The binder covers a two-part surface on the peptidoglycan-N-acetylmuramic acid deacetylase PdaC. One part is a largely hydrophobic helix near the target's N-terminus. The other is formed mostly by loops, where aromatic side chains, a methionine and a proline lie among several lysines. The binder is a 69-residue miniprotein that lays two helices across this surface.

Target sequence: MIKRVFQYIILFLTITMYASSHAGATTIPPAEHHPNTETTSSTKKIAYLTFDDGPNKYTTQILNILKEKNGKATFFVIGGKVPHYKKTMQRLIKDGHYIGLHSMSHDVKRLYTGDPSALITEMEQTQSIVQQVTKLNSHLVRVPYGSMPYLKKNYRDALVSAQYKMWDWTIDTYDWKSYDNPSAILERVRNQSDEQVEVILMHDSSVTVQILPQVIDYLQSQGYKLLPYNPSSHLEVNFWKDTRL

Starting binder sequence: MTAAEQLQYYIDTAREKKQDVAERKERAKSGDPDLIADYEELKDDLEVFLMAMADQLPDLEERLKREQQ

Structure prediction before any mutation:
């Protein structure tokens, strides 16, 4: 009822004042350091370019740019779109990219009910469709709108039981809302890419196609190698820091 | 992530999502069905986000109290 909504607003404002009076440094670490895996070359920097919500009409243009720039990436696809873009999906694999799973529906009211069964079902459906079209049996998920706060323990336990891995990101480019200012996408990458490993969120969109060559040129100029996800050496990149995923 | 950092993330994200809904509402006034659908999706996301965040507030409050000690 209205009183319940009002009580949530009051609690929210109270916690805001409490946290502000007790917060130390205000930086939330946006990226994980990679200190204890320096058995690899410590001068190597890796950027995982990732693209959500495809395949669509922009996906092929992204593939053309990646091929020209000698980069590989990871595409988190919506299962409902995959059958309409079979040739594009097959080219993704042929070009050496990886495919992750991004639900069937991308519908938060369907997926985030408190019961994980719809999320698991939709990820399994997308996995099956991707395997049918490309032969890749992918176990990497990215959930719609990021895992925090939606993926409480019961959701994460369900993903683990279904043998999935889960990625969020270290850099959100905000490309999805930067359609009138593509250069802001590049500036966010420039300002935030300072770790040995970055996982960069983008989307299959026209503004992303427009700026992607400059994003790639910048990352390569900083010594980043552009690699696809490697299921044989999974990196933990989730907001919950759940090491099972 | 400390309880304080997680709470600050929720505050900042809620503010950002509210701004995004308002911006898409303005674009949807054109009557373009795709822009209307985008607006409705962002509204749904904000609603679900707020409910998911609210479910965690009692735990965050308790963690904040312990972290002060």
């Amino acid at each position: 009822m209205i009183k319940r909504v009002f009580q949530y607003i009051i609690l929210f404002l109270t916690i805001t004042m409490y946290a502000s009076s007790h917060a130390g440094a205000t930086t939330i670490p946006p990226a994980e350091h990679h200190p204890n895996t320096e058995t690899t070359s410590s001068t190597k920097k890796i950027a995982y370019l990732t693209f959500d919500d495809g395949p669509n009409k922009y996906t092929t243009q992204i593939l053309n740019i990646l091929k020209e720039k000698n980069g590989k990436a990871t595409f988190f696809v919506i299962g409902g779109k995959v059958p309409h873009y079979k040739k594009t999906m097959q080219r993704l694999i042929k070009d050496g990219h990886y495919i992750g799973l991004h639900s069937m529906s991308h519908d938060v009211k369907r997926l985030y009910t408190g019961d994980p069964s719809a999320l698991i079902t939709e990820m399994e459906q997308t996995q099956s469709i991707v395997q049918q079209v490309t032969k890749l049996n992918s176990h990497l998920v990215r959930v719609p709108y990021g895992s925090m706060p939606y993926l409480k323990k019961n959701y994460r336990d369900a993903l683990v039981s279904a043998q999935y891995k889960m990625w969020d990101w270290t850099i959100d480019t905000y490309d999805w809302k930067s359609y009138d200012n593509p250069s802001a996408i590049l500036e966010r990458v420039r300002n935030q890419s300072d770790e040995q490993v970055e996982v960069i969120l983008m989307h299959d969109s026209s503004v992303t196609v427009q700026i992607l060559p400059q994003v790639i040129d910048y990352l390569q100029s900083q010594g980043y190698k552009l690699l696809p996800y490697n299921p044989s050496s999974h990196l933990e990149v989730n907001f919950w820091k759940d090491t099972r995923l | 992530m400390t309880a304080a950092e997680q709470l600050q993330y929720y505050i900042d994200t809620a503010r950002e999502k509210k701004q995004d809904v308002a911006e898409r509402k303005e674009r949807a006034k054109s009557g373009d069905p795709d822009l209307i659908a985008d607006y409705e999706e962002l509204k749904d996301d904000l609603e679900v986000f707020l409910m998911a965040m609210a479910d965690q507030l009692p735990d965050l409050e308790e963690r904040l109290k312990r972290e002060q000690q």

All structures here are computed, and every statement about binding is a prediction drawn from a modeled interface, not a measurement. Each trial mutates the best design so far, called the parent, and is compared with it.

## Trial 1: Lys17Thr

Here is the call for Lys17Thr: predicted binding is sharply down. In the parent, Lys17 of helix 1 only grazes the target's Tyr145 and Tyr150, yet the mutant cannot be placed on the target with confidence. Such light contacts do not explain so large a loss. Threonine is short, uncharged and less suited to a helix than lysine, and any of these differences may matter. Lys17 stays.

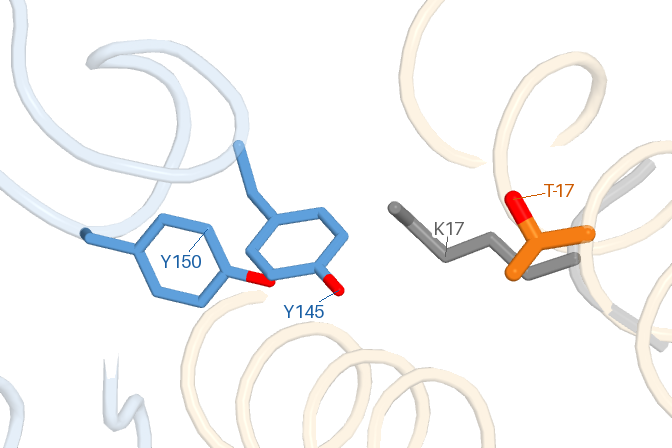
Lys17Thr laid onto the parent's pose, with the old side chain gray, the new one orange, and target residues Tyr145 and Tyr150 blue. Each close-up shows one of several predicted models, with close polar atoms joined by dashes; the text follows the consensus of the predictions, so the two can differ.

## Trial 2: Asp45Pro

If Asp45Pro is made, binding to the target is likely to be comparable. Asp45, in helix 2, rests against the target's Tyr145 and hydrogen bonds to its Tyr150. Proline gives up that bond but lies against both Tyr145 and Val108 of the target. Elsewhere, the binder's Tyr9 gains a contact with target Phe239, while its Ile11, Asp20 and Glu41 lose interactions. New nonpolar contact may offset the losses, and the parent is unchanged.

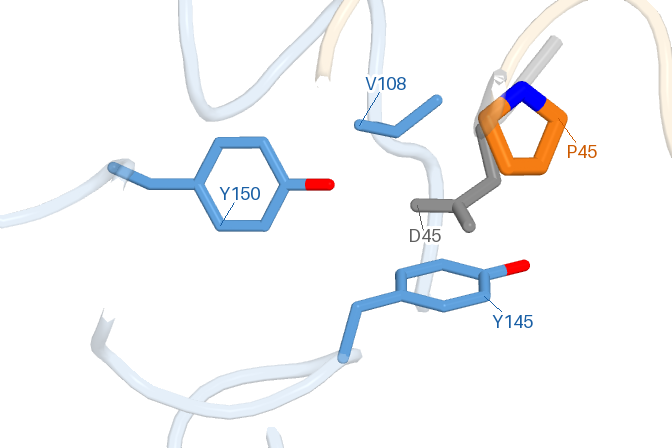
Asp45Pro beside target residues Val108, Tyr145 and Tyr150.

## Trial 3: Gln56Asp

Swap in Gln56Asp and the design ends up a stronger predicted binder. Gln56 of helix 2 hydrogen bonds to the backbone of target Pro149. Aspartate instead sits against target Lys152 and forms a salt bridge, taking over from the binder's Asp55. The binder also gains backbone hydrogen bonds from Asp45 and Ala52 to target Tyr150 and Lys152, respectively, and a salt bridge from Arg27 to target Asp180. Position 56 seems a good place from which to offer the lysine a negative charge. The mutation is carried forward.

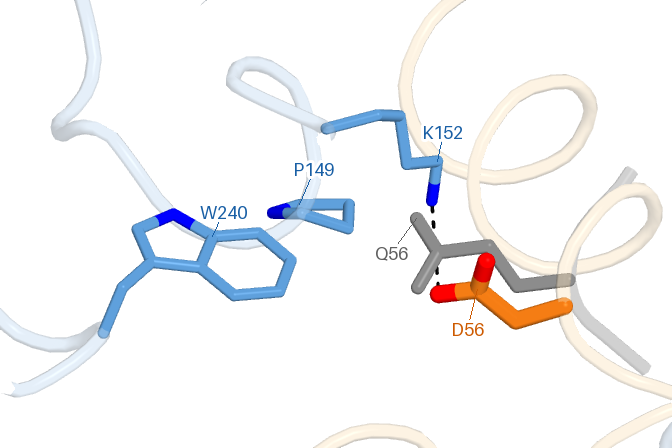
Gln56Asp with target residues Pro149, Lys152 and Trp240.

## Trial 4: Asp55Glu

The call for Asp55Glu is that predicted binding goes up. In the new parent, Asp55 of helix 2 has no lasting partner. Glutamate carries the same charge one methylene farther and just reaches target Lys152. The binder's Arg15 also gains a hydrogen bond to target Ser20, although some contacts with target Tyr150 and Lys152 disappear. Longer reach and glutamate's greater preference for helices are plausible reasons, but the contacts alone do not settle it. Glu55 joins Asp56 in the parent.

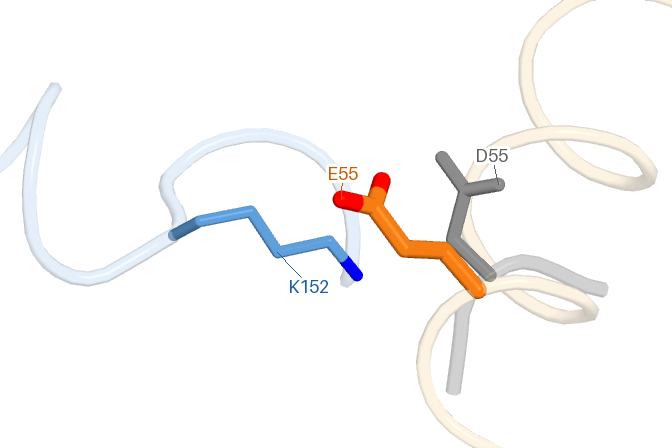
Asp55Glu near target Lys152.

## Trial 5: Arg15Asp

If Arg15Asp is made, binding is expected to stay about the same. The hydrogen bond from this helix 1 arginine to target Ser20 is lost, and aspartate finds no regular partner, while the binder's Gln8 picks up a contact with target Ile28. Since even a charge reversal is tolerated, the bond to the serine probably contributes little. The mutation is not kept.

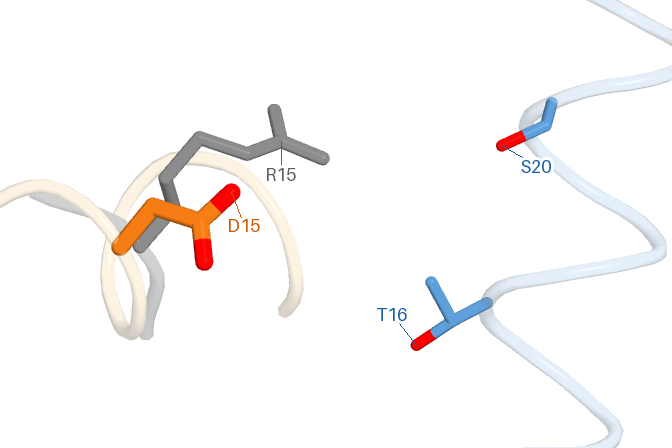
Arg15Asp with target residues Thr16 and Ser20.

## Trial 6: Glu47Trp

Swap in Glu47Trp and the modeled binder ends up weaker. Glu47 of helix 2 forms a salt bridge with target Lys109, whereas tryptophan leans on target Val5. The binder's Ala52 regains contact with target Tyr150, and its Arg15 loses the bond to target Ser20. The added hydrophobic contact apparently does not repay the loss of a charge pair, so Glu47 remains.

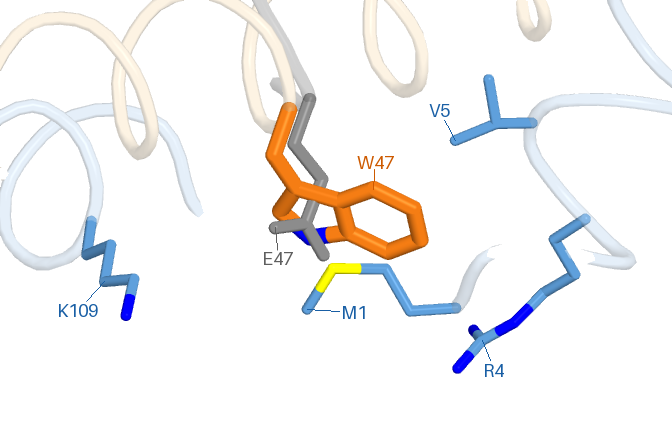
Glu47Trp among target residues Met1, Arg4, Val5 and Lys109.

## Trial 7: Glu41Trp

Here is the call for Glu41Trp: computed binding is far down. Glu41, in helix 2, hydrogen bonds to the target's His106 and Tyr145 and lies against that tyrosine. Tryptophan makes neither bond and only brushes the ring. The binder also moves on the target, and its Tyr9 parts from target Ile28. Either the missing bonds or the bulk of the indole could be responsible, though the movement suggests a problem of fit. The parent stands.

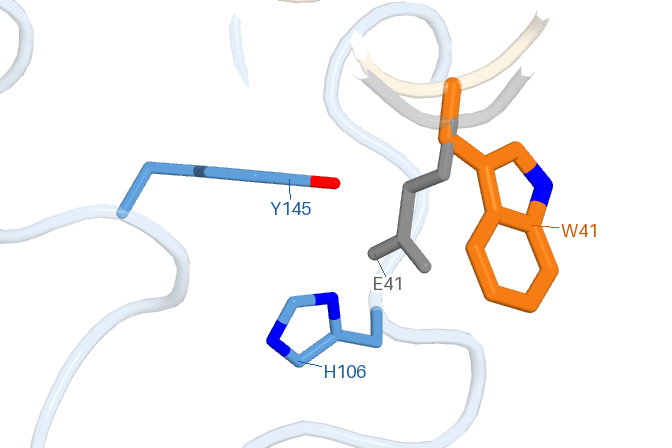
Glu41Trp beside target residues His106 and Tyr145.

## Trial 8: Tyr9Val, Tyr10Phe and Leu57Phe

If Tyr9Val, Tyr10Phe and Leu57Phe are made together, binding is predicted to be poorer. In helix 1, Tyr9 touches target Ile28 and Met148 and hydrogen bonds to the methionine's backbone; the smaller valine contacts target Thr27 and Ile28 only. Phe10 preserves the old tyrosine's contacts with target Met148 and Pro149. In helix 2, Leu57 lies against target Tyr8 and Leu11, and phenylalanine holds neither.

The binder settles differently, and its Met1 also leaves target Met148. Lost packing at positions 9 and 57 is a reasonable suspect, but the mutations cannot be judged separately. None is kept.

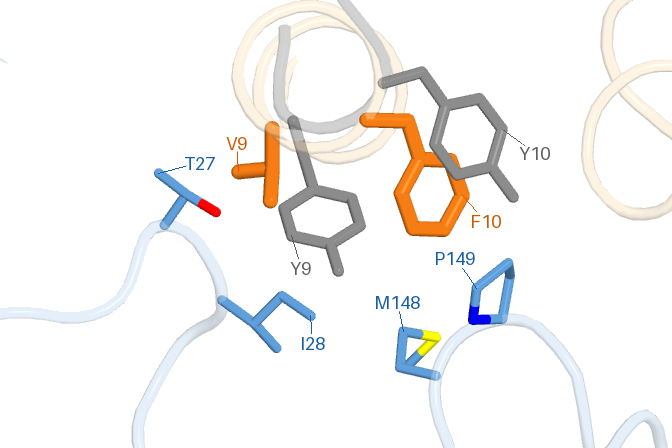
Tyr9Val and Tyr10Phe, with the parent laid onto the new pose, near target Thr27, Ile28, Met148 and Pro149.

## Trial 9: Phe49Asp, Ala52Tyr and Glu55Asp

Swap in Phe49Asp, Ala52Tyr and Glu55Asp and the design ends up a far weaker predicted binder. In the parent's helix 2, Phe49 covers target Pro149 and Tyr150, Ala52 fits against that proline and makes a backbone hydrogen bond with target Lys152, and Glu55 grazes the lysine. The mutant has no reliable placement, so its contacts are unknown.

A charge on a nonpolar patch and a large ring in an alanine's space could both be costly, and the third mutation reverses the gain of trial 4. Their shares of the loss are unresolved, and all are discarded.

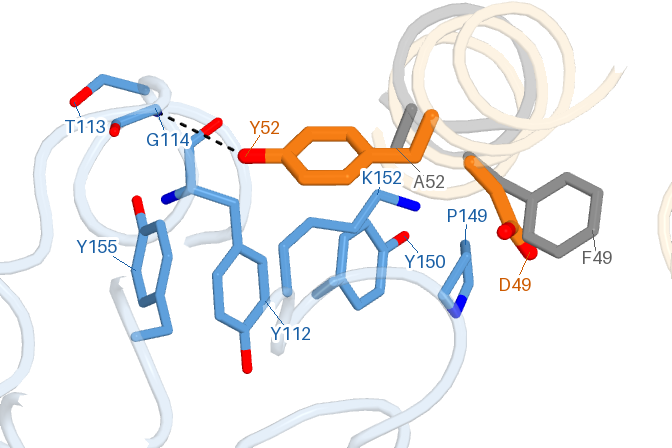
Ala52Tyr and Phe49Asp with target residues including Tyr112, Pro149, Tyr150 and Lys152.

## Trial 10: Asp12Leu

For Asp12Leu, the call is that predicted binding is flat. Asp12 of helix 1 rests on Thr26 in a target loop, and leucine does the same, with no change elsewhere. This contact seems indifferent to whether the side chain is charged or hydrophobic. The parent keeps Asp12.

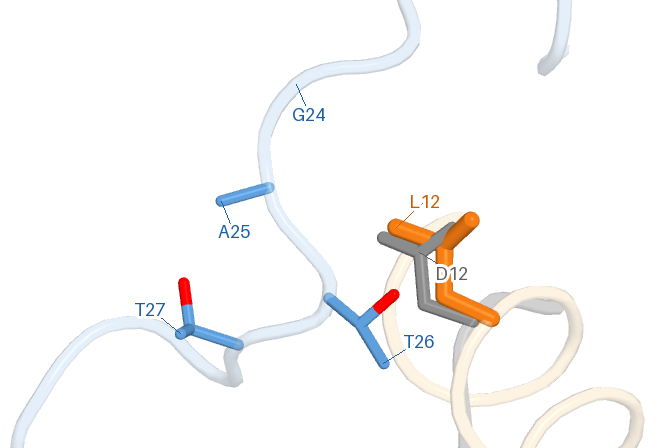
Asp12Leu alongside target residues Gly24, Ala25, Thr26 and Thr27.

## Trial 11: Asp45Tyr

If Asp45Tyr is made, binding is expected to be much poorer. In this parent, Asp45 contacts target Val108 and Tyr145 and hydrogen bonds to target Tyr150. The new ring lies against both tyrosines but loses the bond and the valine. One turn away, the binder's Glu41 loses its bond to target His106 and its packing with Tyr145, and gains by the binder's Met1, Lys17 and Ala52 do not compensate.

Proline also removes the charge and hydrogen bond at position 45, with no clear penalty, so crowding by the large ring is the likelier cause. Asp45 stays.

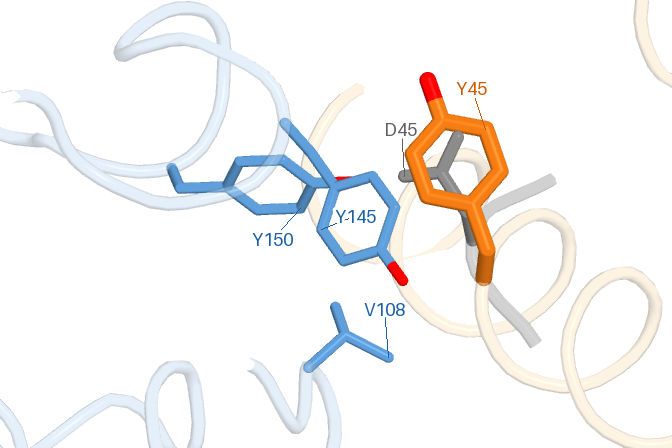
Asp45Tyr with target residues Val108, Tyr145 and Tyr150.

## Trial 12: Arg27Gly

Swap in Arg27Gly and the binder ends up weaker in the model. Arg27 of helix 1 lays its long side chain against target Tyr179, and glycine has nothing with which to replace it. No other contact changes. The cost probably comes from that lost packing, perhaps together with glycine's tendency to loosen a helix. Arg27 is retained.

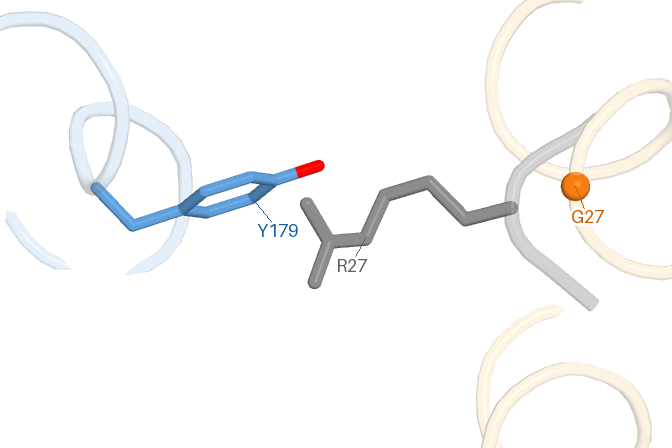
Arg27Gly next to target Tyr179.

## Trial 13: Glu41Pro

Here is the call for Glu41Pro: predicted binding is essentially flat. Like tryptophan, proline loses the hydrogen bonds to target His106 and Tyr145 and only skims the tyrosine. This time, however, the binder stays in place, and its Asp45 and Phe49 gain backbone hydrogen bonds with target Tyr150, although its Val48 leaves target Tyr112. The glutamate's bonds thus appear replaceable, which points to bulk as the trouble in trial 7. The parent is unchanged.

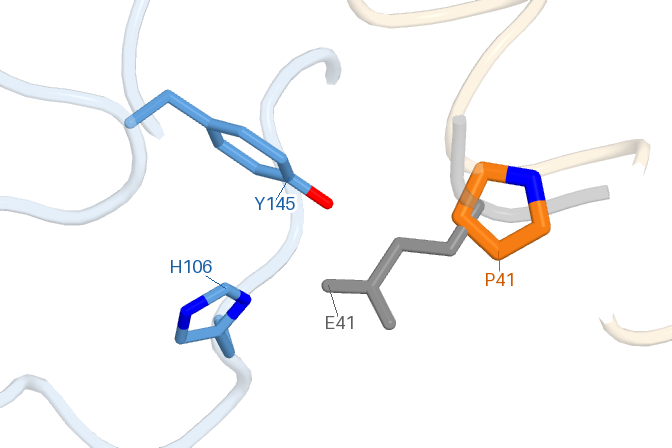
Glu41Pro beside target residues His106 and Tyr145.

## Trial 14: Tyr9Phe, Thr13Gln and Gln19Ala

If Tyr9Phe, Thr13Gln and Gln19Ala are made, binding is predicted to be better. All three lie in helix 1. Phe9 stays against target Met148, though it loses the tyrosine's hydrogen bond to that residue's backbone and the contact with target Ile28. Gln13 lightly touches target Tyr174, where threonine has no consistent partner. Position 19 engages the target neither before nor after.

These contacts do not readily explain the gain. Glutamine suits a helix better than threonine, and alanine better than glutamine, so a steadier helix is one possibility. No single mutation can be credited, and all three are carried forward.

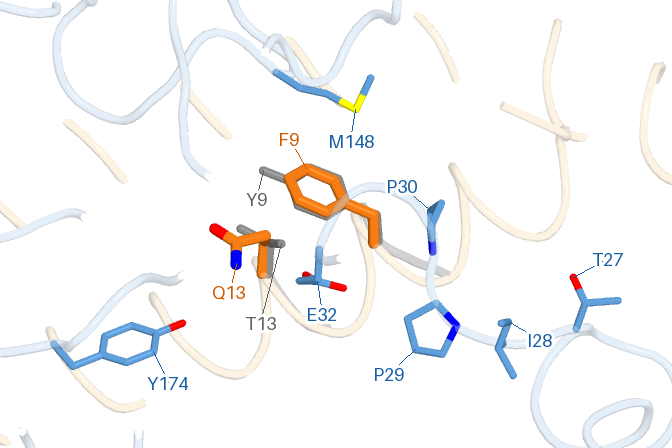
Tyr9Phe and Thr13Gln with target residues including Ile28, Met148 and Tyr174.

## Trial 15: Gln13Tyr

Swap in Gln13Tyr and the design ends up a much weaker predicted binder. Glutamine's light touch on target Tyr174 gives way to equally marginal contacts with target Trp169 and Phe239. The binder is displaced, and its Val48 loses target Tyr112, although its Asp45 gains a backbone hydrogen bond with target Tyr150. The ring may be too large to fit without disturbing the rest of the interface. Gln13 stays.

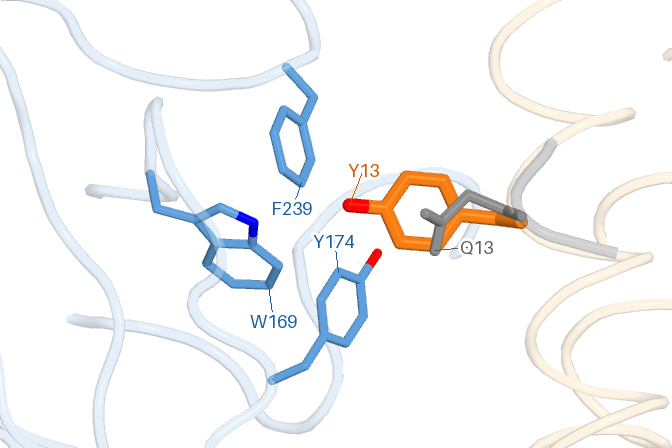
Gln13Tyr among target residues Trp169, Tyr174 and Phe239.

## Trial 16: Glu40Arg

The call for Glu40Arg is that computed binding holds level. Neither side chain at this helix 2 position keeps hold of the target. The binder shifts and its Ala14 loses contact with target Phe12, at no evident cost. The charge reversal is probably tolerated because the position lies outside the interface. It is not kept.

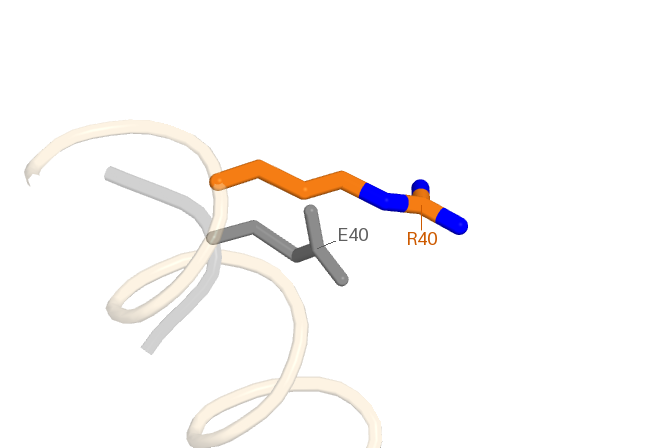
Glu40Arg, with no target residue near enough to be drawn.

## Trial 17: Leu60Ile

If Leu60Ile is made, binding is likely to be comparable. Neither leucine nor its isomer makes a lasting contact from this site late in helix 2, although the binder's placement changes. A conservative exchange away from the target apparently offers little to gain or lose, and Leu60 remains.

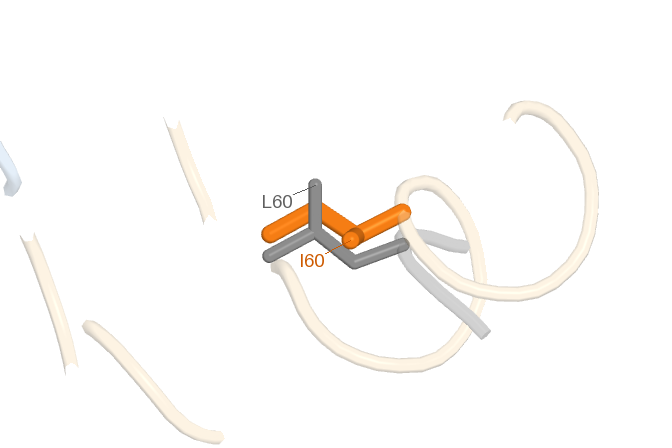
Leu60Ile, with no target residue close enough to show.

## What the target wants from a binder

The best design is the one from trial 14. It carries Tyr9Phe, Thr13Gln, Gln19Ala, Asp55Glu and Gln56Asp, has a confidently modeled interface, and is predicted to bind far better than the starting design.

Final binder sequence: MTAAEQLQFYIDQAREKKADVAERKERAKSGDPDLIADYEELKDDLEVFLMAMAEDLPDLEERLKREQQ

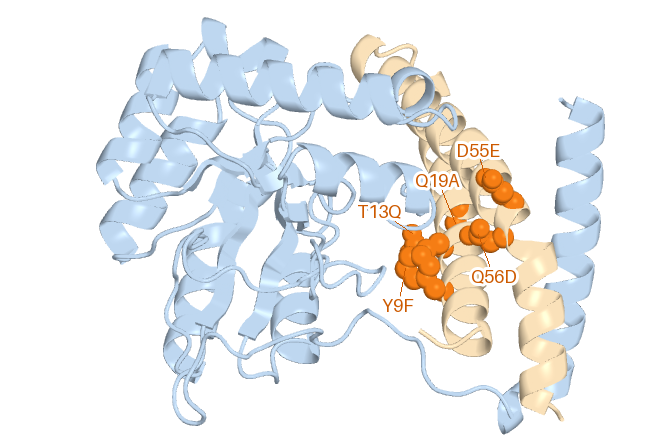
The final complex, with the target pale blue, the binder pale orange, and side chains that differ from the start as orange spheres.

The predictions favor acidic side chains facing the target's lysines. The clearest evidence is for the binder's Asp56 and Glu55 near target Lys152, and its Glu47 at target Lys109. The binder's Asp44 also pairs with Lys109, and its Glu16 and Asp20 with target Lys177, though these are untested.

Between the charges, the models favor nonpolar cover for target Met148, Pro149 and Tyr150, supplied by aromatic rings at binder positions 9, 10 and 49 and by the smaller Val48 and Ala52. Binder leucines 7, 57 and 64 line the target's N-terminal helix. Support for these choices comes from contacts and combined mutations only. Single mutations argue for keeping the binder's long Lys17 and Arg27, while positions 12, 15, 40 and 60 tolerate the substitutions tried.

Above all, the predictions disfavor large new aromatic rings at binder positions 13, 41 and 45. At 41 and 45, fit appears to matter more than any one hydrogen bond, so the favored binder keeps side chains of modest size there, preserves its nonpolar contacts, and places its negative charges within reach of the target's lysines.